Target, antibiotic biosynthesis monooxygenase from an uncultured Draconibacterium sp. (possibly a single domain): MMFSVIYSFQVKKGSEKLFEADWKELTKMFRDFAGGLGSRLHLAEENSYIAYAQWPNKKAWEEAGNKLPEEALEVRIRMRNSCEAMKTLHQLHLVEDMLVK

Starting binder, a 125-residue nanobody: EVQLVESGGGLVQPGGSLRLSCAASGVTSDSYTMGWFRQAPGKGREFVATHRVIGTTYRTNYADSVKGRFTISRDNAGNSVYLQMNSLRAEDTAVYYCLFHVVTKTDGPLGLDYWGQGTQVTVSS

In silico complex, binder last:
Amino acid sequence: MMFSVIYSFQVKKGSEKLFEADWKELTKMFRDFAGGLGSRLHLAEENSYIAYAQWPNKKAWEEAGNKLPEEALEVRIRMRNSCEAMKTLHQLHLVEDMLVK
Amino acid sequence: EVQLVESGGGLVQPGGSLRLSCAASGVTSDSYTMGWFRQAPGKGREFVATHRVIGTTYRTNYADSVKGRFTISRDNAGNSVYLQMNSLRAEDTAVYYCLFHVVTKTDGPLGLDYWGQGTQVTVSS
């Protein structure tokens, strides 16, 4: 069953480009090393971002951090340093998919 | 709540040695990373070394600038890590921060980070 996560990021003023670059790099590592199915990053309000990330199942998401290469820690710390706050808002299981394919 | 206390910093001559300690309390996970980052004046925090625990497996990683000179180790009985710093150079001068990073089921791979207060290392002739 497809599993998705919603993350919230409140990014420090002036750090938006750095945040987006590190977010992108980390997302590639999730896809390349941990079985992630990709993510979309959205700007909700000034400096407020929401990411939607897809995973094959919840277990894959829970185990993903243990599969990342050692370099991922530095990227994640840089990304977190660009933020005033980071939160996991929702863990989601797909019920119906009516998006255009 | 994880709390970290660093110790062992000080003033040392080039070529000298120091041993940093970081004691963690409040640890409830058996899979986590501890390590050291450093920050020189006017610069960002720089990776130094990590000791990563995943179940029964341990791995260490070092920044290229410290390989062969620094060694990270862990107290098997406790939640403490040590950084043995040998052949110190002027460029090693910084505030050294202990990091505790844990992957959680509620936050997944973003996990949680905890930082110590920092301990000053000064390498000066």

The site spanned a helical surface of the target, including L73, R76, I77 and R80, the adjoining stretch from G65 to E70, and strand residues Y7, M86 and T88. The nanobody covered it with CDR3, CDR2 and part of its framework. Numbering is sequential along each chain, rather than by an antibody scheme. All structures and effects were computed predictions, with no laboratory measurement.

Variant 1 combined the CDR3 mutations L99S and G111D. L99 had packed against target L73 and I77, and the G111 backbone had hydrogen-bonded to target R80. The pair was predicted to destabilize the complex severely. No reliable pose emerged, and either lost nonpolar contact or crowding at the glycine could have been responsible.

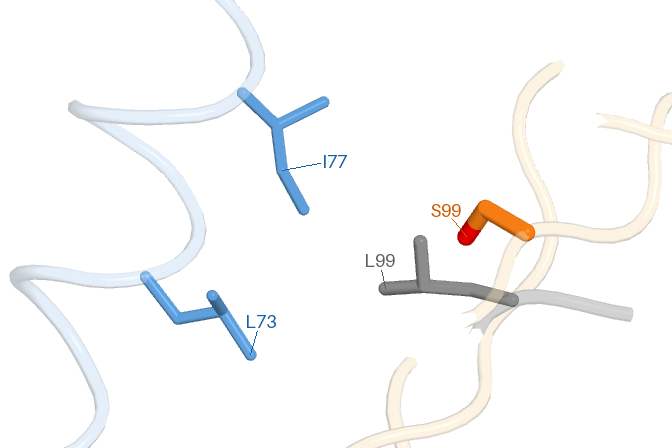
L99S beside target L73 and I77, with the old side chain gray, the new one orange and target residues blue. Each close-up shows one of several predicted models, with close polar atoms joined by dashes; the text follows the consensus of the predictions, so the two can differ.

Variant 2 paired L99V with T106L, at a CDR3 threonine that grazed target W61, T88 and Q91. Predicted affinity fell. L106 made the same marginal contacts, whereas V99 lost target L73 and only brushed I77, suggesting that valine was too short.

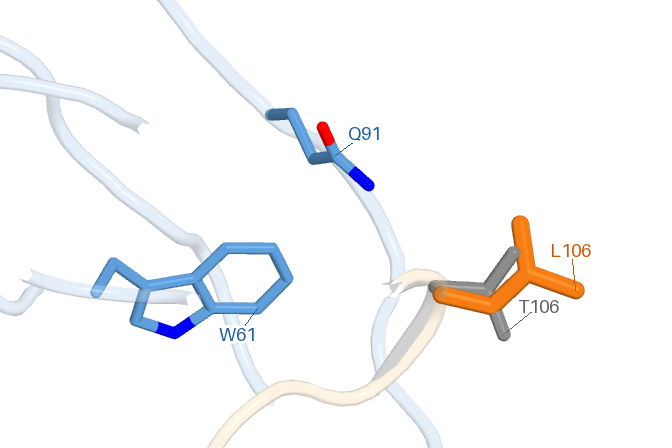
T106L near target W61 and Q91.

Variant 3 carried G108T, at a CDR3 glycine lightly touching target W61. The mutation was predicted to be deleterious. T108 grazed target T88, while binder D107 lost its hydrogen bond to T88, R52 lost its bond to target G65, and F47 left target E74. The branched side chain may have shifted the loop and the wider pose.

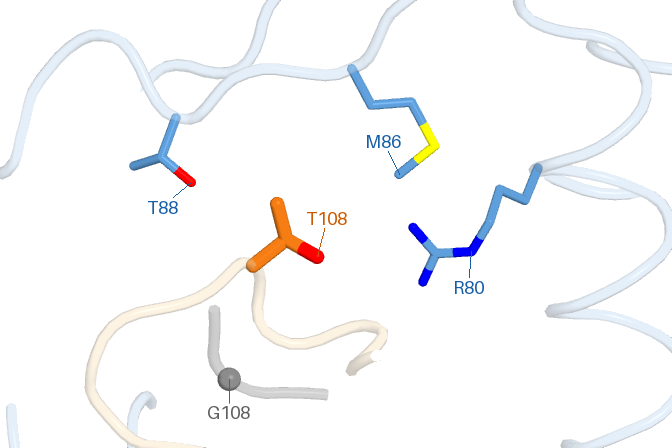
G108T near target R80, M86 and T88, with the old binder laid onto the new pose.

In variant 4, R52H replaced a CDR2 arginine that hydrogen-bonded to the backbone of target G65, N66 and L68 and formed a salt bridge with E70. Predicted affinity dropped. H52 kept only a faint contact with target E70, probably lacking the reach and charge for that network.

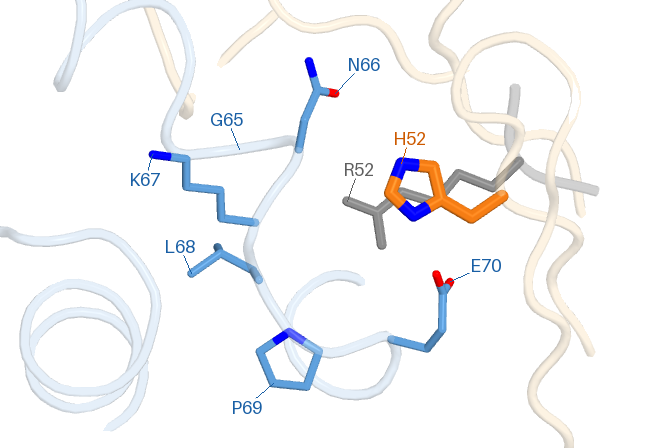
R52H beside target G65 through E70.

Variant 5 joined R59I in CDR2 with L110I in CDR3. R59 had skimmed target E70, while L110 had packed against target Y7 and M86 and bonded through its backbone to R76 and R80. The pair was predicted to be neutral and was not retained. I59 packed against target E70, and I110 against Y7, M79 and M86, but those backbone bonds and the bond from binder D107 to target T88 disappeared. Gains and losses may have cancelled.

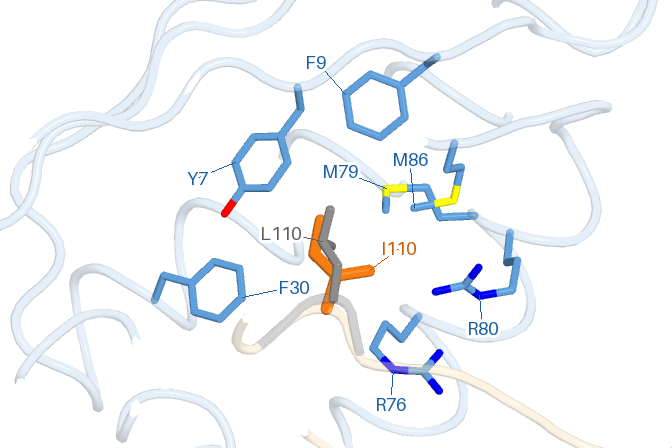
L110I among target Y7, F9, F30, R76, M79, R80 and M86.

Variant 6, R52Y, again replaced the arginine that engaged target E70 and the nearby backbone. Predicted affinity fell sharply, and no dependable pose was found. Like histidine, tyrosine presumably could not reproduce arginine's charge and array of hydrogen-bond donors.

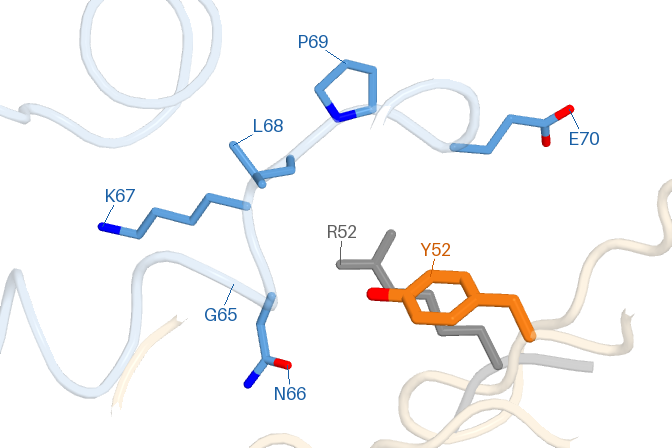
R52Y beside target G65 through E70.

Variant 7 introduced V103L and G111R, at CDR3 residues contacting target G65 and R80, respectively. Together they were predicted to be strongly deleterious. The binder could not be placed confidently. An arginine beside target R80 might cause crowding and repulsion, although V103L could also have contributed.

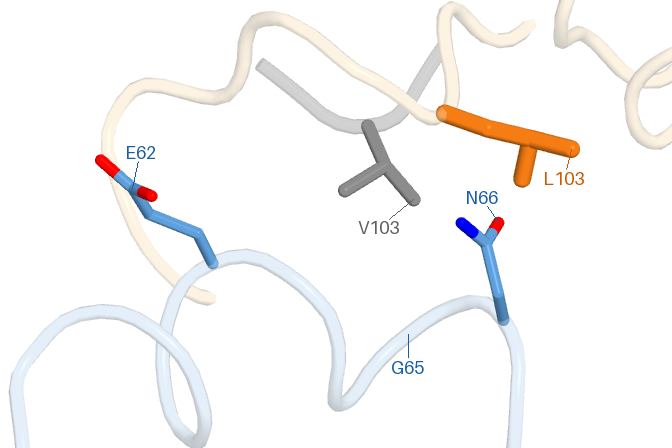
V103L near target E62, G65 and N66, with the variant laid onto the earlier design's pose.

In variant 8, H101F replaced a CDR3 histidine that lay against target L73 and R76 and hydrogen-bonded to R76. It was predicted to stabilize the complex and became the running best. F101 kept the packing without the hydrogen bond. The binder's G111 backbone gained a bond to target R76, and D113 gained contact with target I77 but lost its salt bridge to R80. A nonpolar ring probably suited the leucine and the aliphatic part of the arginine better.

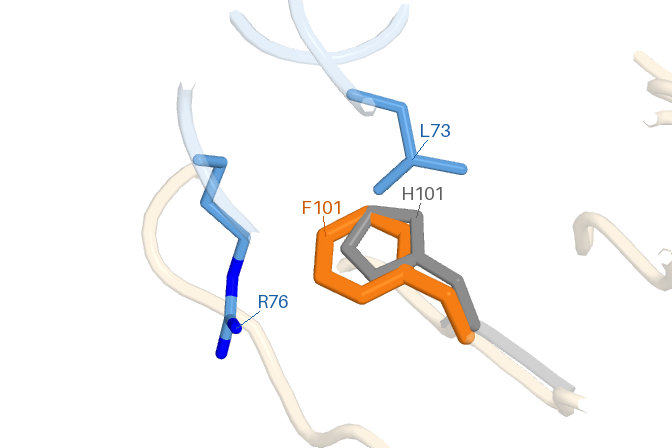
H101F against target L73 and R76.

Variant 9 added L112V and D113P in CDR3. L112 had grazed target R76, and D113 had contacted R76 and I77, with a salt bridge to the former. Predicted affinity rose, and both mutations entered the running best. V112 brushed target R80 and P113 packed against it. Binder F101 reached target I77, and the P109 and G111 backbones bonded to target R76 and R80, respectively, although binder T33, R59 and V103 lost packing. Proline may have favored a suitable loop shape, but its effect was not isolated.

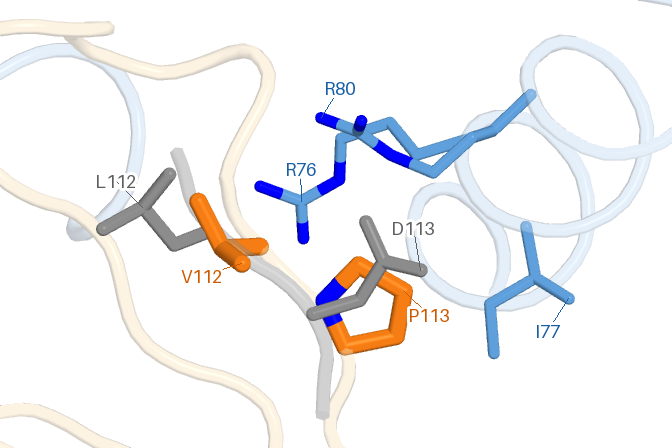
D113P and L112V near target R76, I77 and R80.

Variant 10 combined F101M, at the ring covering target L73, R76 and I77, with G111E, at the glycine bonded to target R80. The modelled complex was greatly destabilized. It had no credible pose, perhaps because the ring was lost or because position 111 had no room for a side chain.

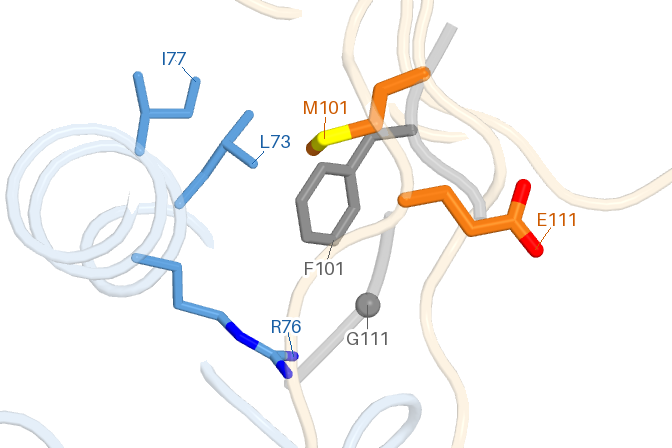
F101M and G111E near target L73, R76 and I77.

Variant 11 carried L99H and D107K, replacing the leucine on target L73 and I77 and the CDR3 aspartate hydrogen-bonded to target T88. A steep fall in affinity was predicted. No trustworthy pose resulted. Histidine may have suited the nonpolar patch poorly, and lysine may have been repelled by target K87.

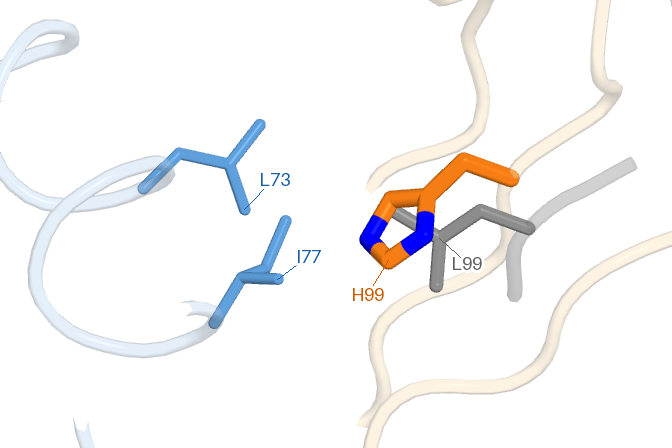
L99H beside target L73 and I77.

Variant 12 paired V102A, at a CDR3 position without consistent target contact, with D107L, at the aspartate bonded to target T88. The pair was predicted to be beneficial and joined the running best. A102 likewise made no lasting contact, whereas L107 packed against target Y7 and K87. The binder's T106 backbone bonded to target T88, and K105 left target E62. Nonpolar packing on the strands was a plausible cause, though V102A may have contributed indirectly.

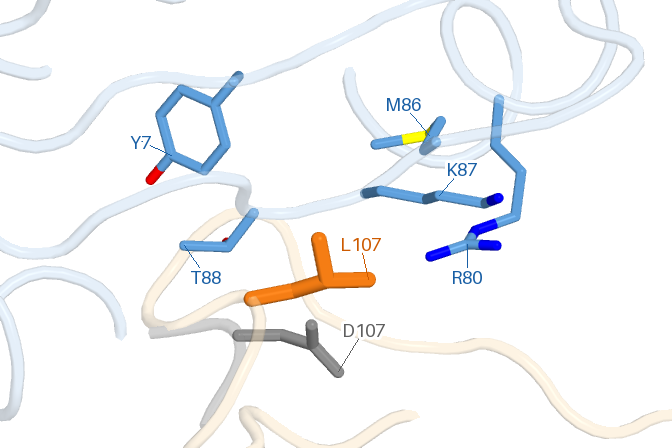
D107L among target Y7, R80, M86, K87 and T88.

Variant 13 made T33V in CDR1 and K105L in CDR3. T33 had only skimmed target L73, and K105 target W61 and Q91. Predicted affinity fell markedly. The new residues kept those light contacts, and L105 also grazed target E62, so the contacts did not explain the decline.

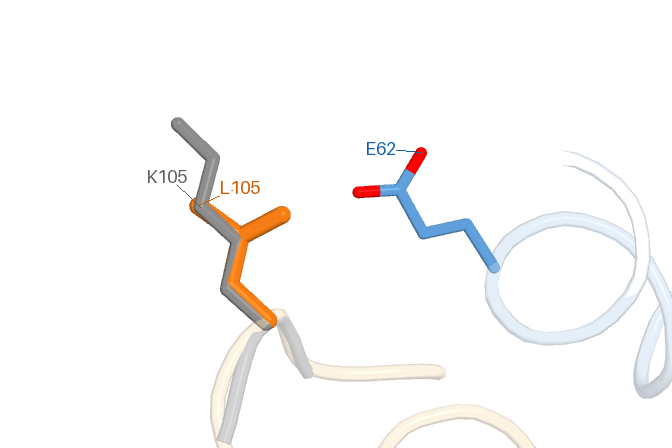
K105L near target E62.

In variant 14, L107F and L110R replaced the leucine on target Y7 and K87 and the leucine nestled among target Y7, F9, F30 and M86. They were predicted to be highly deleterious. No convincing pose remained. Burying a charge in that nonpolar pocket was a likely cause, although the bulkier F107 may also have interfered.

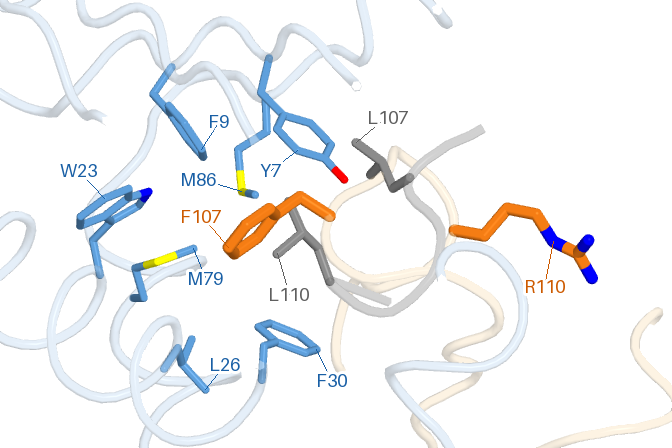
L107F and L110R among target Y7, F9, W23, L26, F30, M79 and M86.

Variant 15 carried L99Q alone, at the leucine against target L73 and I77. It was predicted to destabilize the complex substantially. Q99 kept target I77 but lost L73, and a new backbone bond from binder L107 to target Y7 did not compensate. Consistent with the serine, valine and histidine variants, the position appeared to need a nonpolar side chain spanning both residues.

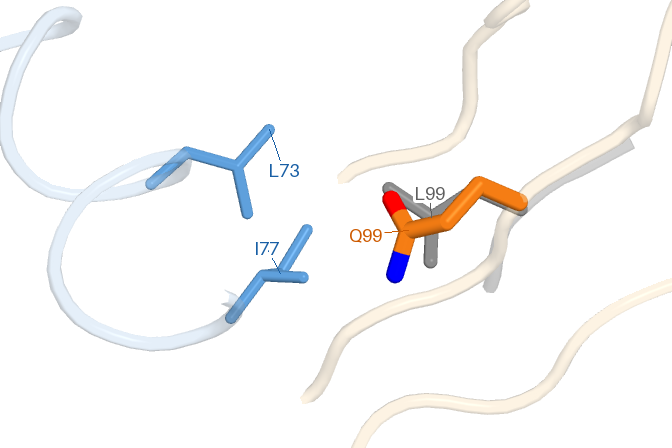
L99Q beside target L73 and I77.

Variant 16 combined V103P and T106E. V103 by then only grazed target G65, and the T106 backbone bonded to target T88. Predicted affinity increased, making this the running best. P103 had no persistent target contact, E106 preserved the backbone bond, and the binder's K105 backbone gained one to target Q91. The pair may have settled the loop against the strand, but their contributions could not be separated.

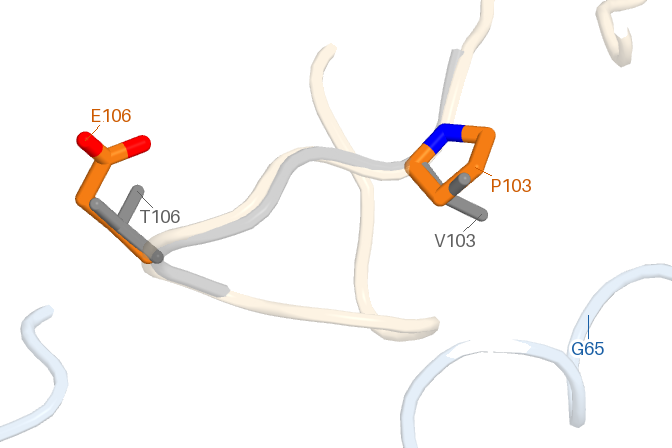
T106E and V103P, with target G65.

Variant 16 was the best design overall, with a confidently modelled interface and far higher predicted affinity than the start. It carried H101F, V102A, V103P, T106E, D107L, L112V and D113P.

Final sequence: EVQLVESGGGLVQPGGSLRLSCAASGVTSDSYTMGWFRQAPGKGREFVATHRVIGTTYRTNYADSVKGRFTISRDNAGNSVYLQMNSLRAEDTAVYYCLFFAPTKELGPLGVPYWGQGTQVTVSS

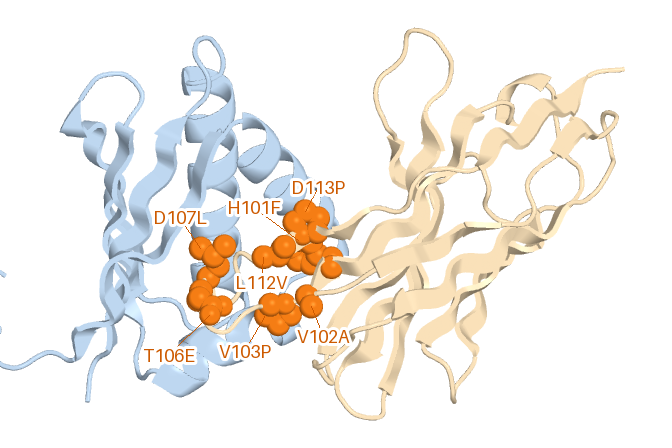
The final complex, with the target pale blue, the binder pale orange and side chains differing from the start as orange spheres.

The predictions favored nonpolar coverage of the target helix bearing L73, R76 and I77, with leucine at binder position 99 and phenylalanine at 101, flanked by the untested framework residues F37, F47 and W115. They also favored arginine at 52 for target E70 and the neighboring backbone, and an aliphatic residue at 110 for the pocket around target Y7, F9, F30, M79 and M86. Leucine at 107 and prolines at 103 and 113 belonged to favorable pairs, and the CDR3 backbone supplied hydrogen bonds to target R76, R80, T88 and Q91.

The predictions argued against shorter or polar residues at binder position 99, aromatic replacements for R52, and threonine in place of G108. Charged residues at 110 or 111, lysine at 107, and T33V with K105L also appeared best avoided, although that evidence came only from paired mutations.